The target is Ribonuclease P protein component 1 from Candidatus Lokiarchaeota archaeon, and the binder is a nanobody, with both chains numbered sequentially as shown.

Target sequence: MKIKPRNIINQKLIGLRVQVLSVHNNLPKWEGLIIDETKNLFIISEKNKKKEIRIPKNGNLFRFYVKNKIIEVNGSLLIGRPEYRIKMKRKY
Starting binder, the first baseline: QVQLQESGGGLVQAGGSLRLSCAASGSTSSITSMGWYRQAPGKEREFVAGINRSGNTRYADSVKGRFTISRDNDTVYLQMNSLKPEDTAVYYCAAELRQGGGATFVQEYWGQGTQVTVSS

The two are predicted to dock like this:
């Protein structure tokens, strides 16, 4: 399935490269790989650092790097455990 | 459809200053933020400074207090003071365009880069 803005909320996100920005100013905060996910958090292996950081879905914008595209999603749309989020129906 | 032209790089002695400029042309009304990244030999490209349309700024910890980003219409500047040899890198201007809220594609535009070399 081709990943697009309208279906990103239904995708497996573990393994994707991501850039995290503040919803308030759209300026970069963190970069890395998504290594795990909970209802309210992404767990990210931070770029150029050998550490994991826990990033809330709320209050952040997430730029997923998918092949040669960049898809930005407000983290509030990604709230939910991955097993439920992937199966959620959306009105789009 | 956005073109970025950097200028202002060069060779400078440690402790010196340089001012980088990045002029955006083309369909610039949709740019949501602009910024500077740098890539030193053997390292991955890293964020240096960014500025949004409201004038909010953010800096990498390694440059806080020494670098100042500013914007005049479609031109962004990076004032670099108290330069150190570790600031040696190719500096890239970047512009980002996003359309609407929710989930969307982001378009990034990059300049060709300008070399900054700081000698001791």
């Amino acid at each position: 399935m081709k990943i697009k803005p309208r279906n990103i909320i239904n995708q497996k996100l573990i393994g994707l490269r991501v850039q995290v920005l503040s919803v308030h100013n759209n300026l970069p905060k963190w970069e890395g790989l998504i290594i795990d996910e909970t209802k309210n958090l992404f767990i990210i292996s931070e770029k150029n650092k050998k550490k994991e950081i826990r990033i809330p879905k709320n209050g952040n914008l997430f730029r997923f790097y998918v092949k040669n595209k960049i898809i930005e999603v407000n983290g509030s749309l990604l709230i939910g455990r991955p097993e439920y989020r992937i199966k959620m129906k959306r009105k789009y | 459809q956005v073109q970025l032209q950097e200028s202002g790089g060069g060779l400078v002695q440690a402790g010196g200053s340089l001012r980088l400029s990045c002029a955006a042309s083309g369909s610039t009304s949709s740019i949501t933020s602009m910024g500077w990244y740098r890539q030193a030999p053997g390292k991955e490209r890293e964020f240096v400074a960014g500025i949004n349309r409201s004038g909010n700024t953010r800096y990498a910890d390694s440059v806080k207090g020494r670098f100042t980003i500013s914007r005049d219409n479609d031109t962004v500047y990076l004032q670099m003071n108290s330069l150190k040899p570790e600031d040696t890198a190719v500096y890239y201007c970047a512009a980002e365009l996003r359309q609407g809220g929710g989930a969307t594609f982001v378009q990034e535009y990059w300049g060709q880069g300008t070399q900054v070399t700081v000698s001791s």

The structures, and every effect on binding described here, came from computer prediction and are best read as reasonable guesses, since nothing was measured.

Due to histidine in place of Arg58, the interaction was predicted to be badly undermined. Arg58 sat in CDR2, the binder's second variable loop, where it lay against the target's Leu27 and Lys29 and its side chain hydrogen-bonded to the backbone of the target's Pro28. With histidine there, the model no longer placed the binder with confidence, so no new contacts could be read and the cause stayed unclear. The baseline was kept.

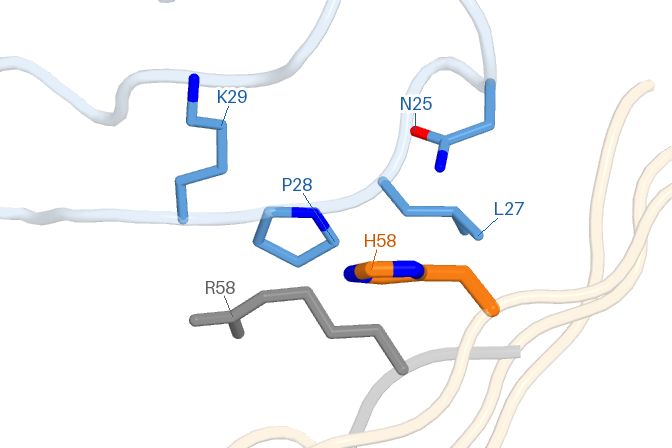
Histidine in place of the binder's Arg58, with the old side chain in gray, the new one in orange and the target's Asn25, Leu27, Pro28 and Lys29 in blue. Throughout, dashed lines are the polar contacts of just the one model drawn; the text follows the consensus of the predictions, so the two can differ.

Bottom line on asparagine in place of Ala103, arginine in place of Thr104 and tyrosine in place of Glu108: much poorer predicted binding. All three sat in CDR3, the third variable loop. In the baseline, Ala103 nestled against the target's Pro5 and Val73, Thr104 shared a backbone-to-backbone hydrogen bond with Glu72, and Glu108 hydrogen-bonded to Tyr65 while lying against Ile70. The variant had no trustworthy placement. Polar asparagine may have suited the nonpolar Pro5 and Val73 poorly, but the three mutations could not be told apart. The baseline stood.

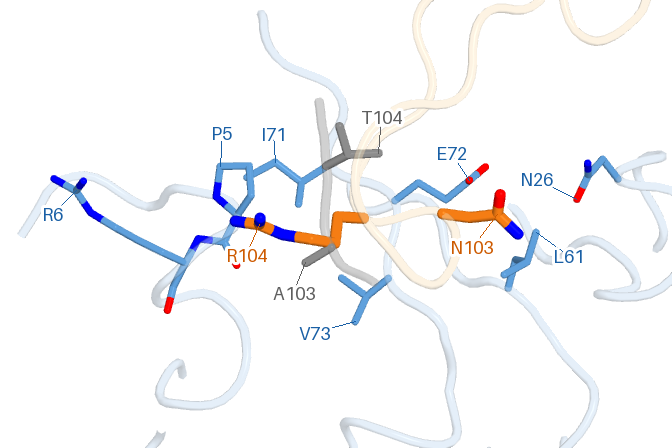
Arginine in place of Thr104 and asparagine in place of Ala103, laid onto the earlier design's pose, near the target's Pro5, Glu72 and Val73.

Introducing leucine in place of Ile51 was expected to leave binding to the target intact. Ile51, in CDR2, only grazed the target's Leu27, and leucine did the same. The two side chains are equally nonpolar and of equal size, which probably explains why so little changed. With no gain to carry forward, the baseline remained as it was.

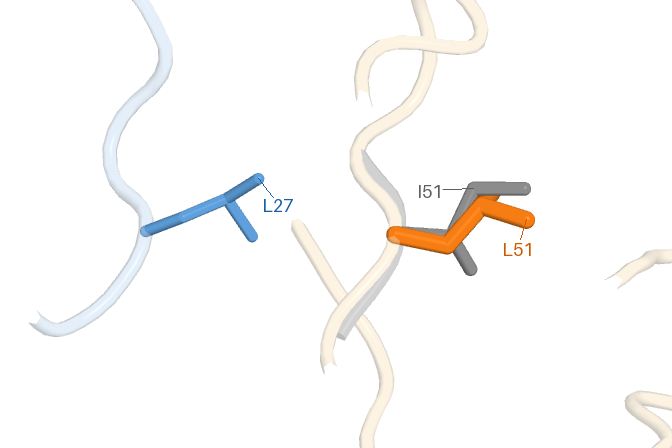
Leucine in place of the binder's Ile51, beside the target's Leu27.

Of the two, the baseline and the variant with leucine in place of Glu96, asparagine in place of Gly102 and arginine in place of Glu108, the better predicted binder of the target was the baseline, by a wide margin. In CDR3, Glu96 had formed a salt bridge with the target's Arg63, Gly102 had lightly touched Glu72, Val73, Asn74 and Leu77, and Glu108 had bonded to Tyr65. The variant's pose was too uncertain to show what replaced them. Reversing the charge at position 108, opposite a target rich in lysine and arginine, was a plausible cost, though not an isolated one. The baseline was unchanged.

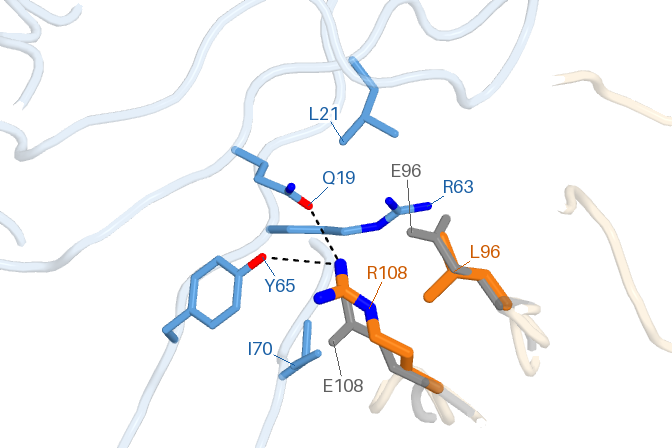
Arginine in place of Glu108 and leucine in place of Glu96, near the target's Arg63, Tyr65 and Ile70.

With glutamine in place of Gly50, valine in place of Ile51 and tryptophan in place of Phe105 installed, the binder was predicted to prove inferior. There were local gains: Gln50 now rested on the target's Leu27, and Trp105 kept Phe105's neighbors, Pro5, Lys69 and Ile71, while adding Lys4. Val51, however, no longer held steady contact. Losses also appeared in the framework, the scaffold outside the variable loops: Tyr37 lost its hydrogen bond to Gln19, Glu44 its close contact with Lys47, and Arg45 its backbone hydrogen bond to Lys47. Added bulk may have shifted the binder, but no single mutation could be blamed. The baseline was retained.

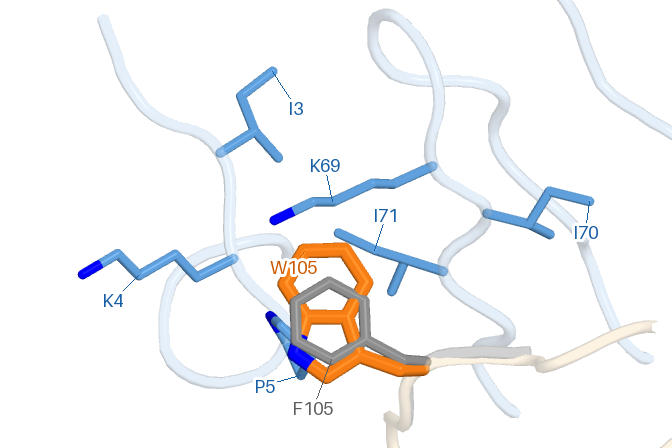
Tryptophan in place of the binder's Phe105, near the target's Lys4, Pro5, Lys69 and Ile71.

Benchmarked against the baseline, the variant with valine in place of Ala103 ranked lower for predicted binding. Ala103 had sat snugly against the target's Pro5 and Val73. Valine spread itself thinly, brushing Pro5, Ile8, Ile71, Glu72 and Val73 without settling on any, and neighboring Phe105 lost its contact with Lys69. The larger side chain may have been awkward to fit with the rest of this loop unchanged. The baseline stayed in place.

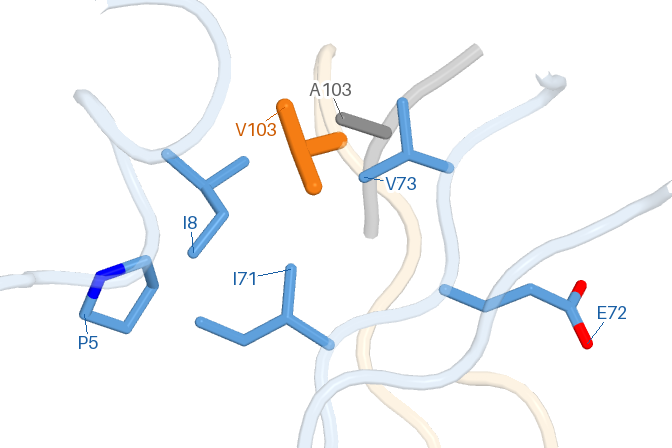
Valine in place of the binder's Ala103, near the target's Pro5, Ile8, Ile71, Glu72 and Val73.

Due to tyrosine in place of Gly102, valine in place of Ala103 and serine in place of Thr104, the interaction was predicted to be essentially undisturbed. Tyr102 gained a backbone-to-backbone hydrogen bond with the target's Asn74 and lay against Asn74 and Leu77. Val103 now rested properly on Pro5 and Val73, and Ser104 preserved the backbone pairing with Glu72. Valine at 103 was therefore tolerable in this company. The new contacts from Tyr102 may have offset its cost, though the trio left that unproven. The baseline was not replaced.

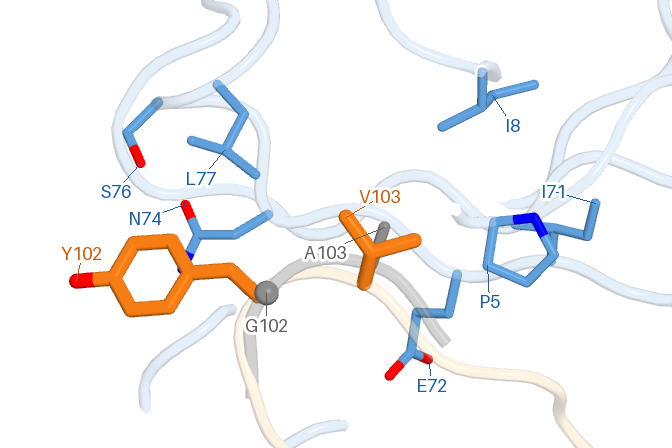
Valine in place of Ala103 and tyrosine in place of Gly102, near the target's Pro5, Asn74 and Leu77.

Bottom line on lysine in place of Ser33 and isoleucine in place of Gly102: poorer predicted binding. Ser33, in CDR1, the first variable loop, had only brushed the target's Asn26 and Leu27. The lysine side chain hydrogen-bonded to the backbone of Asn26 but also came near Arg63, another positive charge. Ile102 gained a backbone pairing with Asn74 and rested on Asn74 and Leu77, while framework Tyr37 lost its hydrogen bond to Gln19. Repulsion between Lys33 and Arg63 may have outweighed the gains, although the two mutations were not separated. The baseline held.

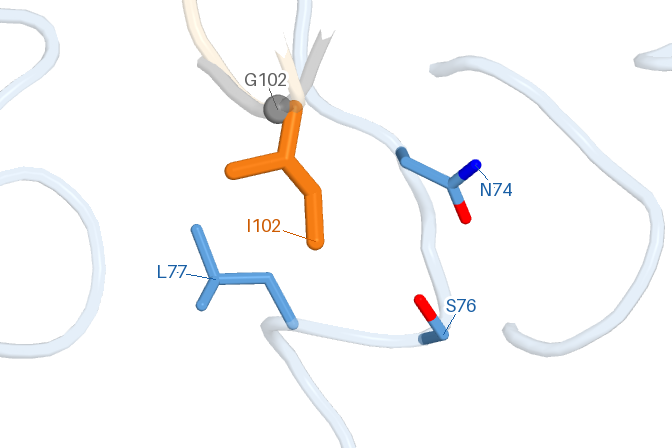
Isoleucine in place of the binder's Gly102, near the target's Asn74, Ser76 and Leu77.

Introducing alanine in place of Ser33, leucine in place of Gly102 and tryptophan in place of Val106 was expected to lower binding to the target severely. In the baseline, CDR3's Val106 lay against the target's Arg63, Ile70 and Glu72 and shared a backbone-to-backbone hydrogen bond with Ile70. No reliable pose emerged for the variant. Tryptophan is far larger than valine and may have crowded this close-fitting spot, but the other two mutations could have contributed. The baseline carried on.

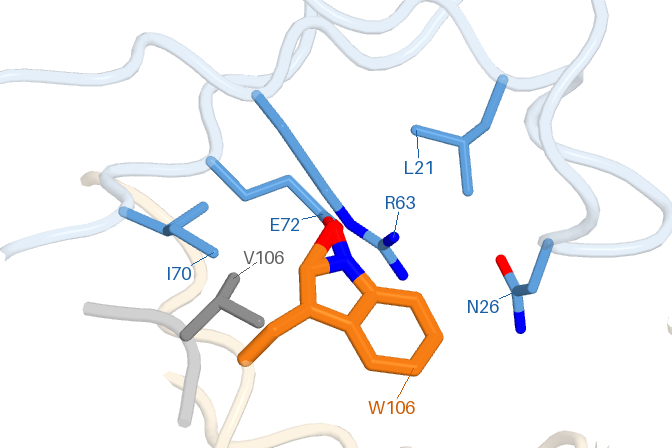
Tryptophan in place of the binder's Val106, near the target's Arg63, Ile70 and Glu72.

Of the two, the baseline and the variant with threonine in place of Arg98, valine in place of Thr104 and phenylalanine in place of Glu108, the better predicted binder was the baseline, by far. Arg98, in CDR3, had formed a salt bridge with the target's Glu72 and lain against it. Uncharged threonine could not restore that attraction, which may have contributed to the collapse. The model gave no dependable placement for the variant, so the shares of the three mutations remained unknown. The baseline was left alone.

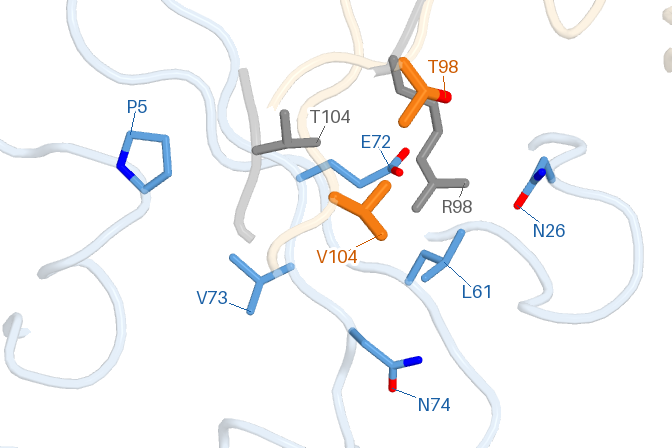
Valine in place of Thr104 and threonine in place of Arg98, laid onto the earlier design's pose, near the target's Glu72 and Val73.

With leucine in place of Ile51 and methionine in place of Phe105 installed, the binder was predicted to prove inferior. Leu51 still just skimmed the target's Leu27, and Met105 touched the same residues as Phe105 had: Pro5, Lys69 and Ile71. The contacts thus did not explain the drop. Because leucine at 51 had been neutral alone, suspicion fell on methionine, which lacks phenylalanine's aromatic ring. The baseline was kept.

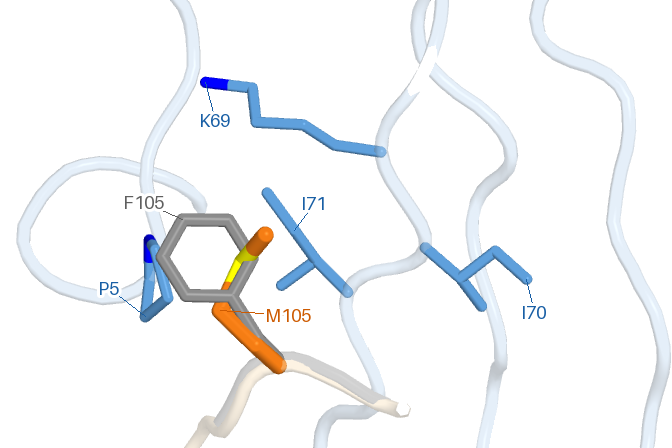
Methionine in place of the binder's Phe105, near the target's Pro5, Lys69 and Ile71.

Benchmarked against the baseline, the variant with alanine in place of Arg58 ranked higher for predicted binding. This was striking, because alanine gave up arginine's contact with the target's Lys29 and its hydrogen bond to the backbone of Pro28, keeping only the contact with Leu27. Elsewhere, the backbone of framework Phe47 gained a hydrogen bond to Glu31. A small nonpolar side chain may simply have suited Leu27 better than arginine or histidine, both of which are polar. This variant became the new baseline.

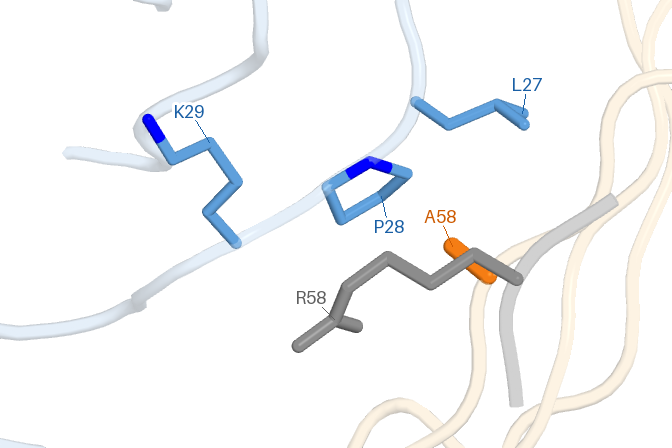
Alanine in place of the binder's Arg58, near the target's Leu27, Pro28 and Lys29.

Due to methionine in place of Gly102 and alanine in place of Thr104, the interaction was predicted to be reinforced. Where Gly102 had merely skimmed the target, Met102 formed a backbone-to-backbone hydrogen bond with Asn74 and lay against Asn74 and Leu77. Ala104 kept the backbone pairing with Glu72. There were small drawbacks: Arg45 came near the target's like-charged Arg17, and Val106 lost its contact with Arg63. Methionine's nonpolar contact with Leu77 probably helped, though the pair was tested only together. Both mutations were carried into the new baseline.

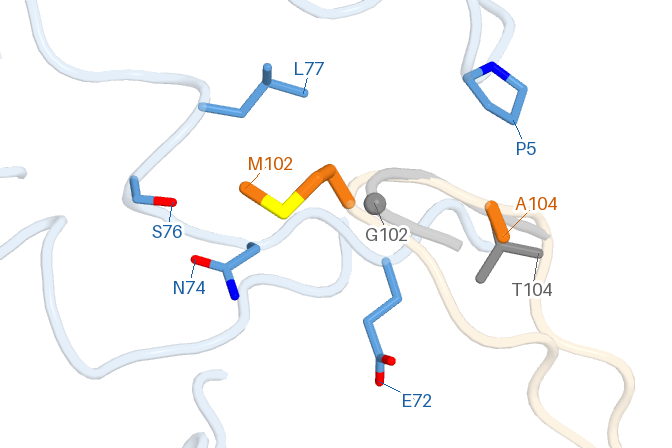
Methionine in place of Gly102 and alanine in place of Thr104, near the target's Glu72, Asn74 and Leu77.

Bottom line on glutamine in place of Asn56: improved predicted binding. In CDR2, glutamine rested on the target's Asn25 just as asparagine had. The visible changes lay elsewhere: Glu44 formed a salt bridge with the target's Arg17, Arg45 no longer sat close to that residue, and Asn52 came to rest on Leu27. Swapping a like charge for an opposite one beside Arg17 was plausibly favorable, but the contacts did not show how a mutation at 56 brought it about. Gln56 joined the baseline.

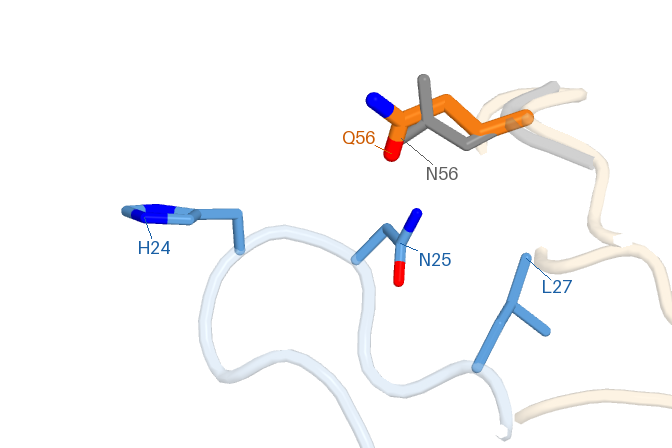
Glutamine in place of the binder's Asn56, near the target's His24, Asn25 and Leu27.

Introducing arginine in place of Ala58, proline in place of Ala104 and serine in place of Phe105 was expected to lower binding to the target drastically. Confidence in the pose was lost, and with it any view of the new contacts. In the baseline, Ala58 had touched the target's Leu27, Ala104 had paired backbone to backbone with Glu72, and Phe105 had covered Pro5, Lys69 and Ile71. Small, polar serine offers little nonpolar surface to replace phenylalanine's, a likely handicap, but the three effects were inseparable. The baseline persisted.

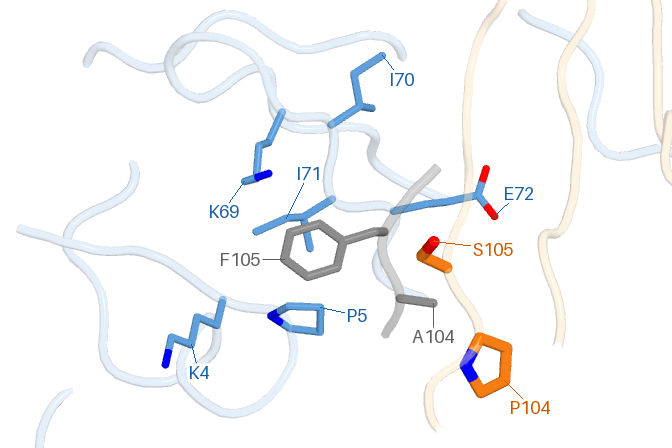
Proline in place of Ala104 and serine in place of Phe105, laid onto the earlier design's pose, near the target's Pro5, Lys69, Ile71 and Glu72.

Of the two, the baseline and the variant with threonine in place of Ser33, tyrosine in place of Glu96 and leucine in place of Phe105, the better predicted binder was the variant. Thr33 settled against the target's Asn26 and Leu27, where serine had just touched Leu27. Tyr96 exchanged the salt bridge with Arg63 for contact against it, and Leu105 kept Pro5 and Lys69 but lost Ile71. Glu44 gained a backbone hydrogen bond to Asn48, and Glu108 a hydrogen bond to Tyr65. Asn52 let go of Leu27, while Arg98 no longer sat near like-charged Arg63. Aromatic rings often pair well with arginine, which may have favored Tyr96, though credit could not be divided. All three mutations entered the new baseline.

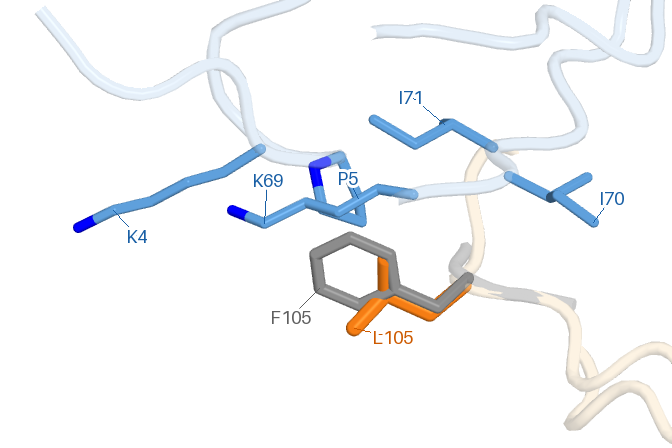
Leucine in place of the binder's Phe105, near the target's Pro5, Lys69 and Ile71.

With glutamine in place of Tyr96, lysine in place of Arg98 and glutamine in place of Met102 installed, the binder was predicted to prove roughly equivalent. Gln96 still lay against the target's Arg63. Lys98 retained both the salt bridge and the close contact with Glu72, as expected from its matching positive charge. Gln102 kept methionine's contacts and added a hydrogen bond to Asn74, while Lys43 came to rest on Asn48. These extras brought no clear predicted gain, and the baseline was not changed.

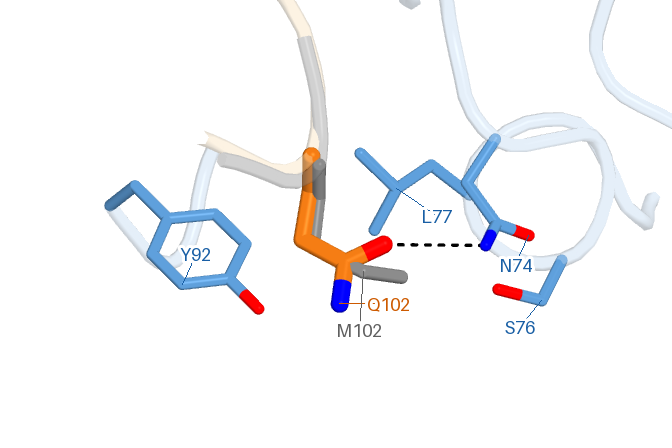
Glutamine in place of the binder's Met102, near the target's Asn74, Ser76, Leu77 and Tyr92.

Benchmarked against the baseline, the variant with valine in place of Ala104 ranked about equally for predicted binding. The backbone-to-backbone hydrogen bond with the target's Glu72 survived, and it was the only contact listed at this position before or after. That bond does not depend directly on the side chain, which probably explains the tolerance. The baseline stayed.

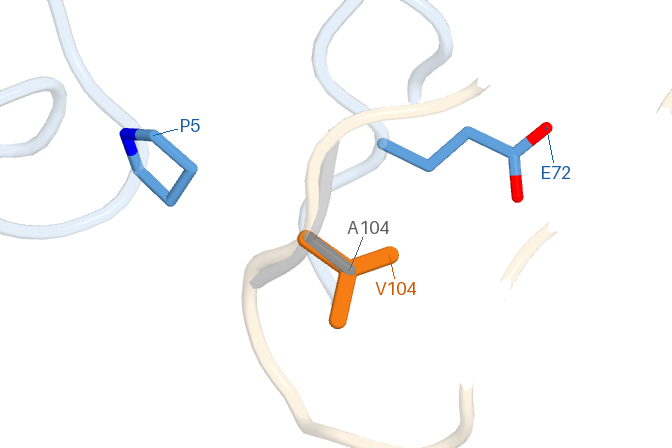
Valine in place of the binder's Ala104, near the target's Pro5 and Glu72.

Due to lysine in place of Met102, the interaction was predicted to be largely undisturbed. Lysine kept the backbone pairing with the target's Asn74 and lay against Asn74 and Leu77, as methionine had. Its long hydrocarbon portion can plausibly stand in for methionine beside leucine. The baseline was again retained.

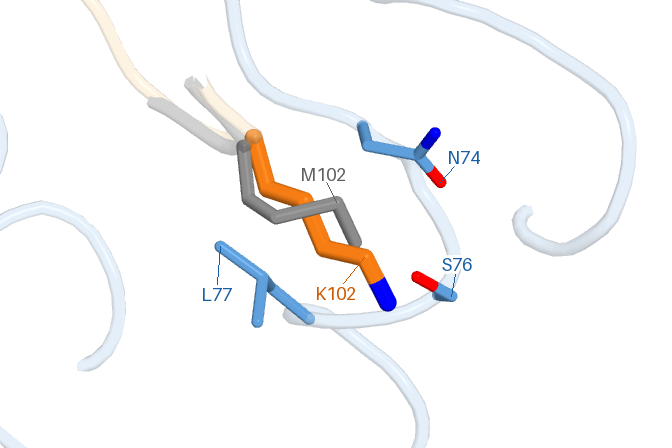
Lysine in place of the binder's Met102, near the target's Asn74, Ser76 and Leu77.

The best design overall was therefore the variant that introduced Thr33, Tyr96 and Leu105 on top of Ala58, Met102, Ala104 and Gln56. It was predicted to bind far better than the starting design, with a confidently modelled interface.

Final binder: QVQLQESGGGLVQAGGSLRLSCAASGSTSSITTMGWYRQAPGKEREFVAGINRSGQTAYADSVKGRFTISRDNDTVYLQMNSLKPEDTAVYYCAAYLRQGGMAALVQEYWGQGTQVTVSS

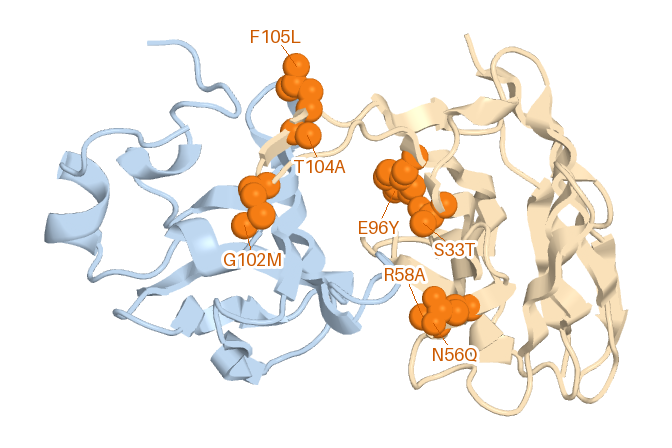
The whole final complex, with the target in pale blue, the binder in pale orange and the side chains that differ from the start as orange spheres.

What the predictions favor for this target is a CDR3 that runs along its strand residues from Lys69 to Asn74, supported by CDR2 and the framework. Backbone pairing recurs at positions 102, 104 and 106, with Asn74, Glu72 and Ile70. At 104 the side chain seems to matter little: threonine, serine, alanine and valine all kept the bond, while arginine and proline appeared only in failed combinations. Position 102 favors a side chain long enough to cover Leu77, and methionine, glutamine and lysine served about equally well.

Charge should match the neighbor. Position 98 wants a positive side chain, arginine or lysine, for Glu72. Glutamate at 44 suits Arg17 and Lys47, and glutamate at 108 suits Tyr65; every replacement tried at 108 belonged to a failed group, so the case for keeping it is suggestive rather than proven. Near Arg63, position 96 accepted glutamate, tyrosine or glutamine, whereas an added lysine at 33 came with weaker predicted binding.

Size and polarity matter where the fit is close. Alanine is the safest choice at 103, since valine was worse alone but tolerated in one combination. Position 105 favors a sizeable nonpolar residue, phenylalanine or leucine, with methionine doubtful and serine and tryptophan seen only in poorer groups. Valine is best kept at 106. In CDR2, small alanine at 58 beside Leu27 and glutamine at 56 beside Asn25 each helped on their own. The main things to avoid are bulk or polarity forced into the tight nonpolar spots, positive charge beside Arg63, and the loss of the charge that answers Glu72.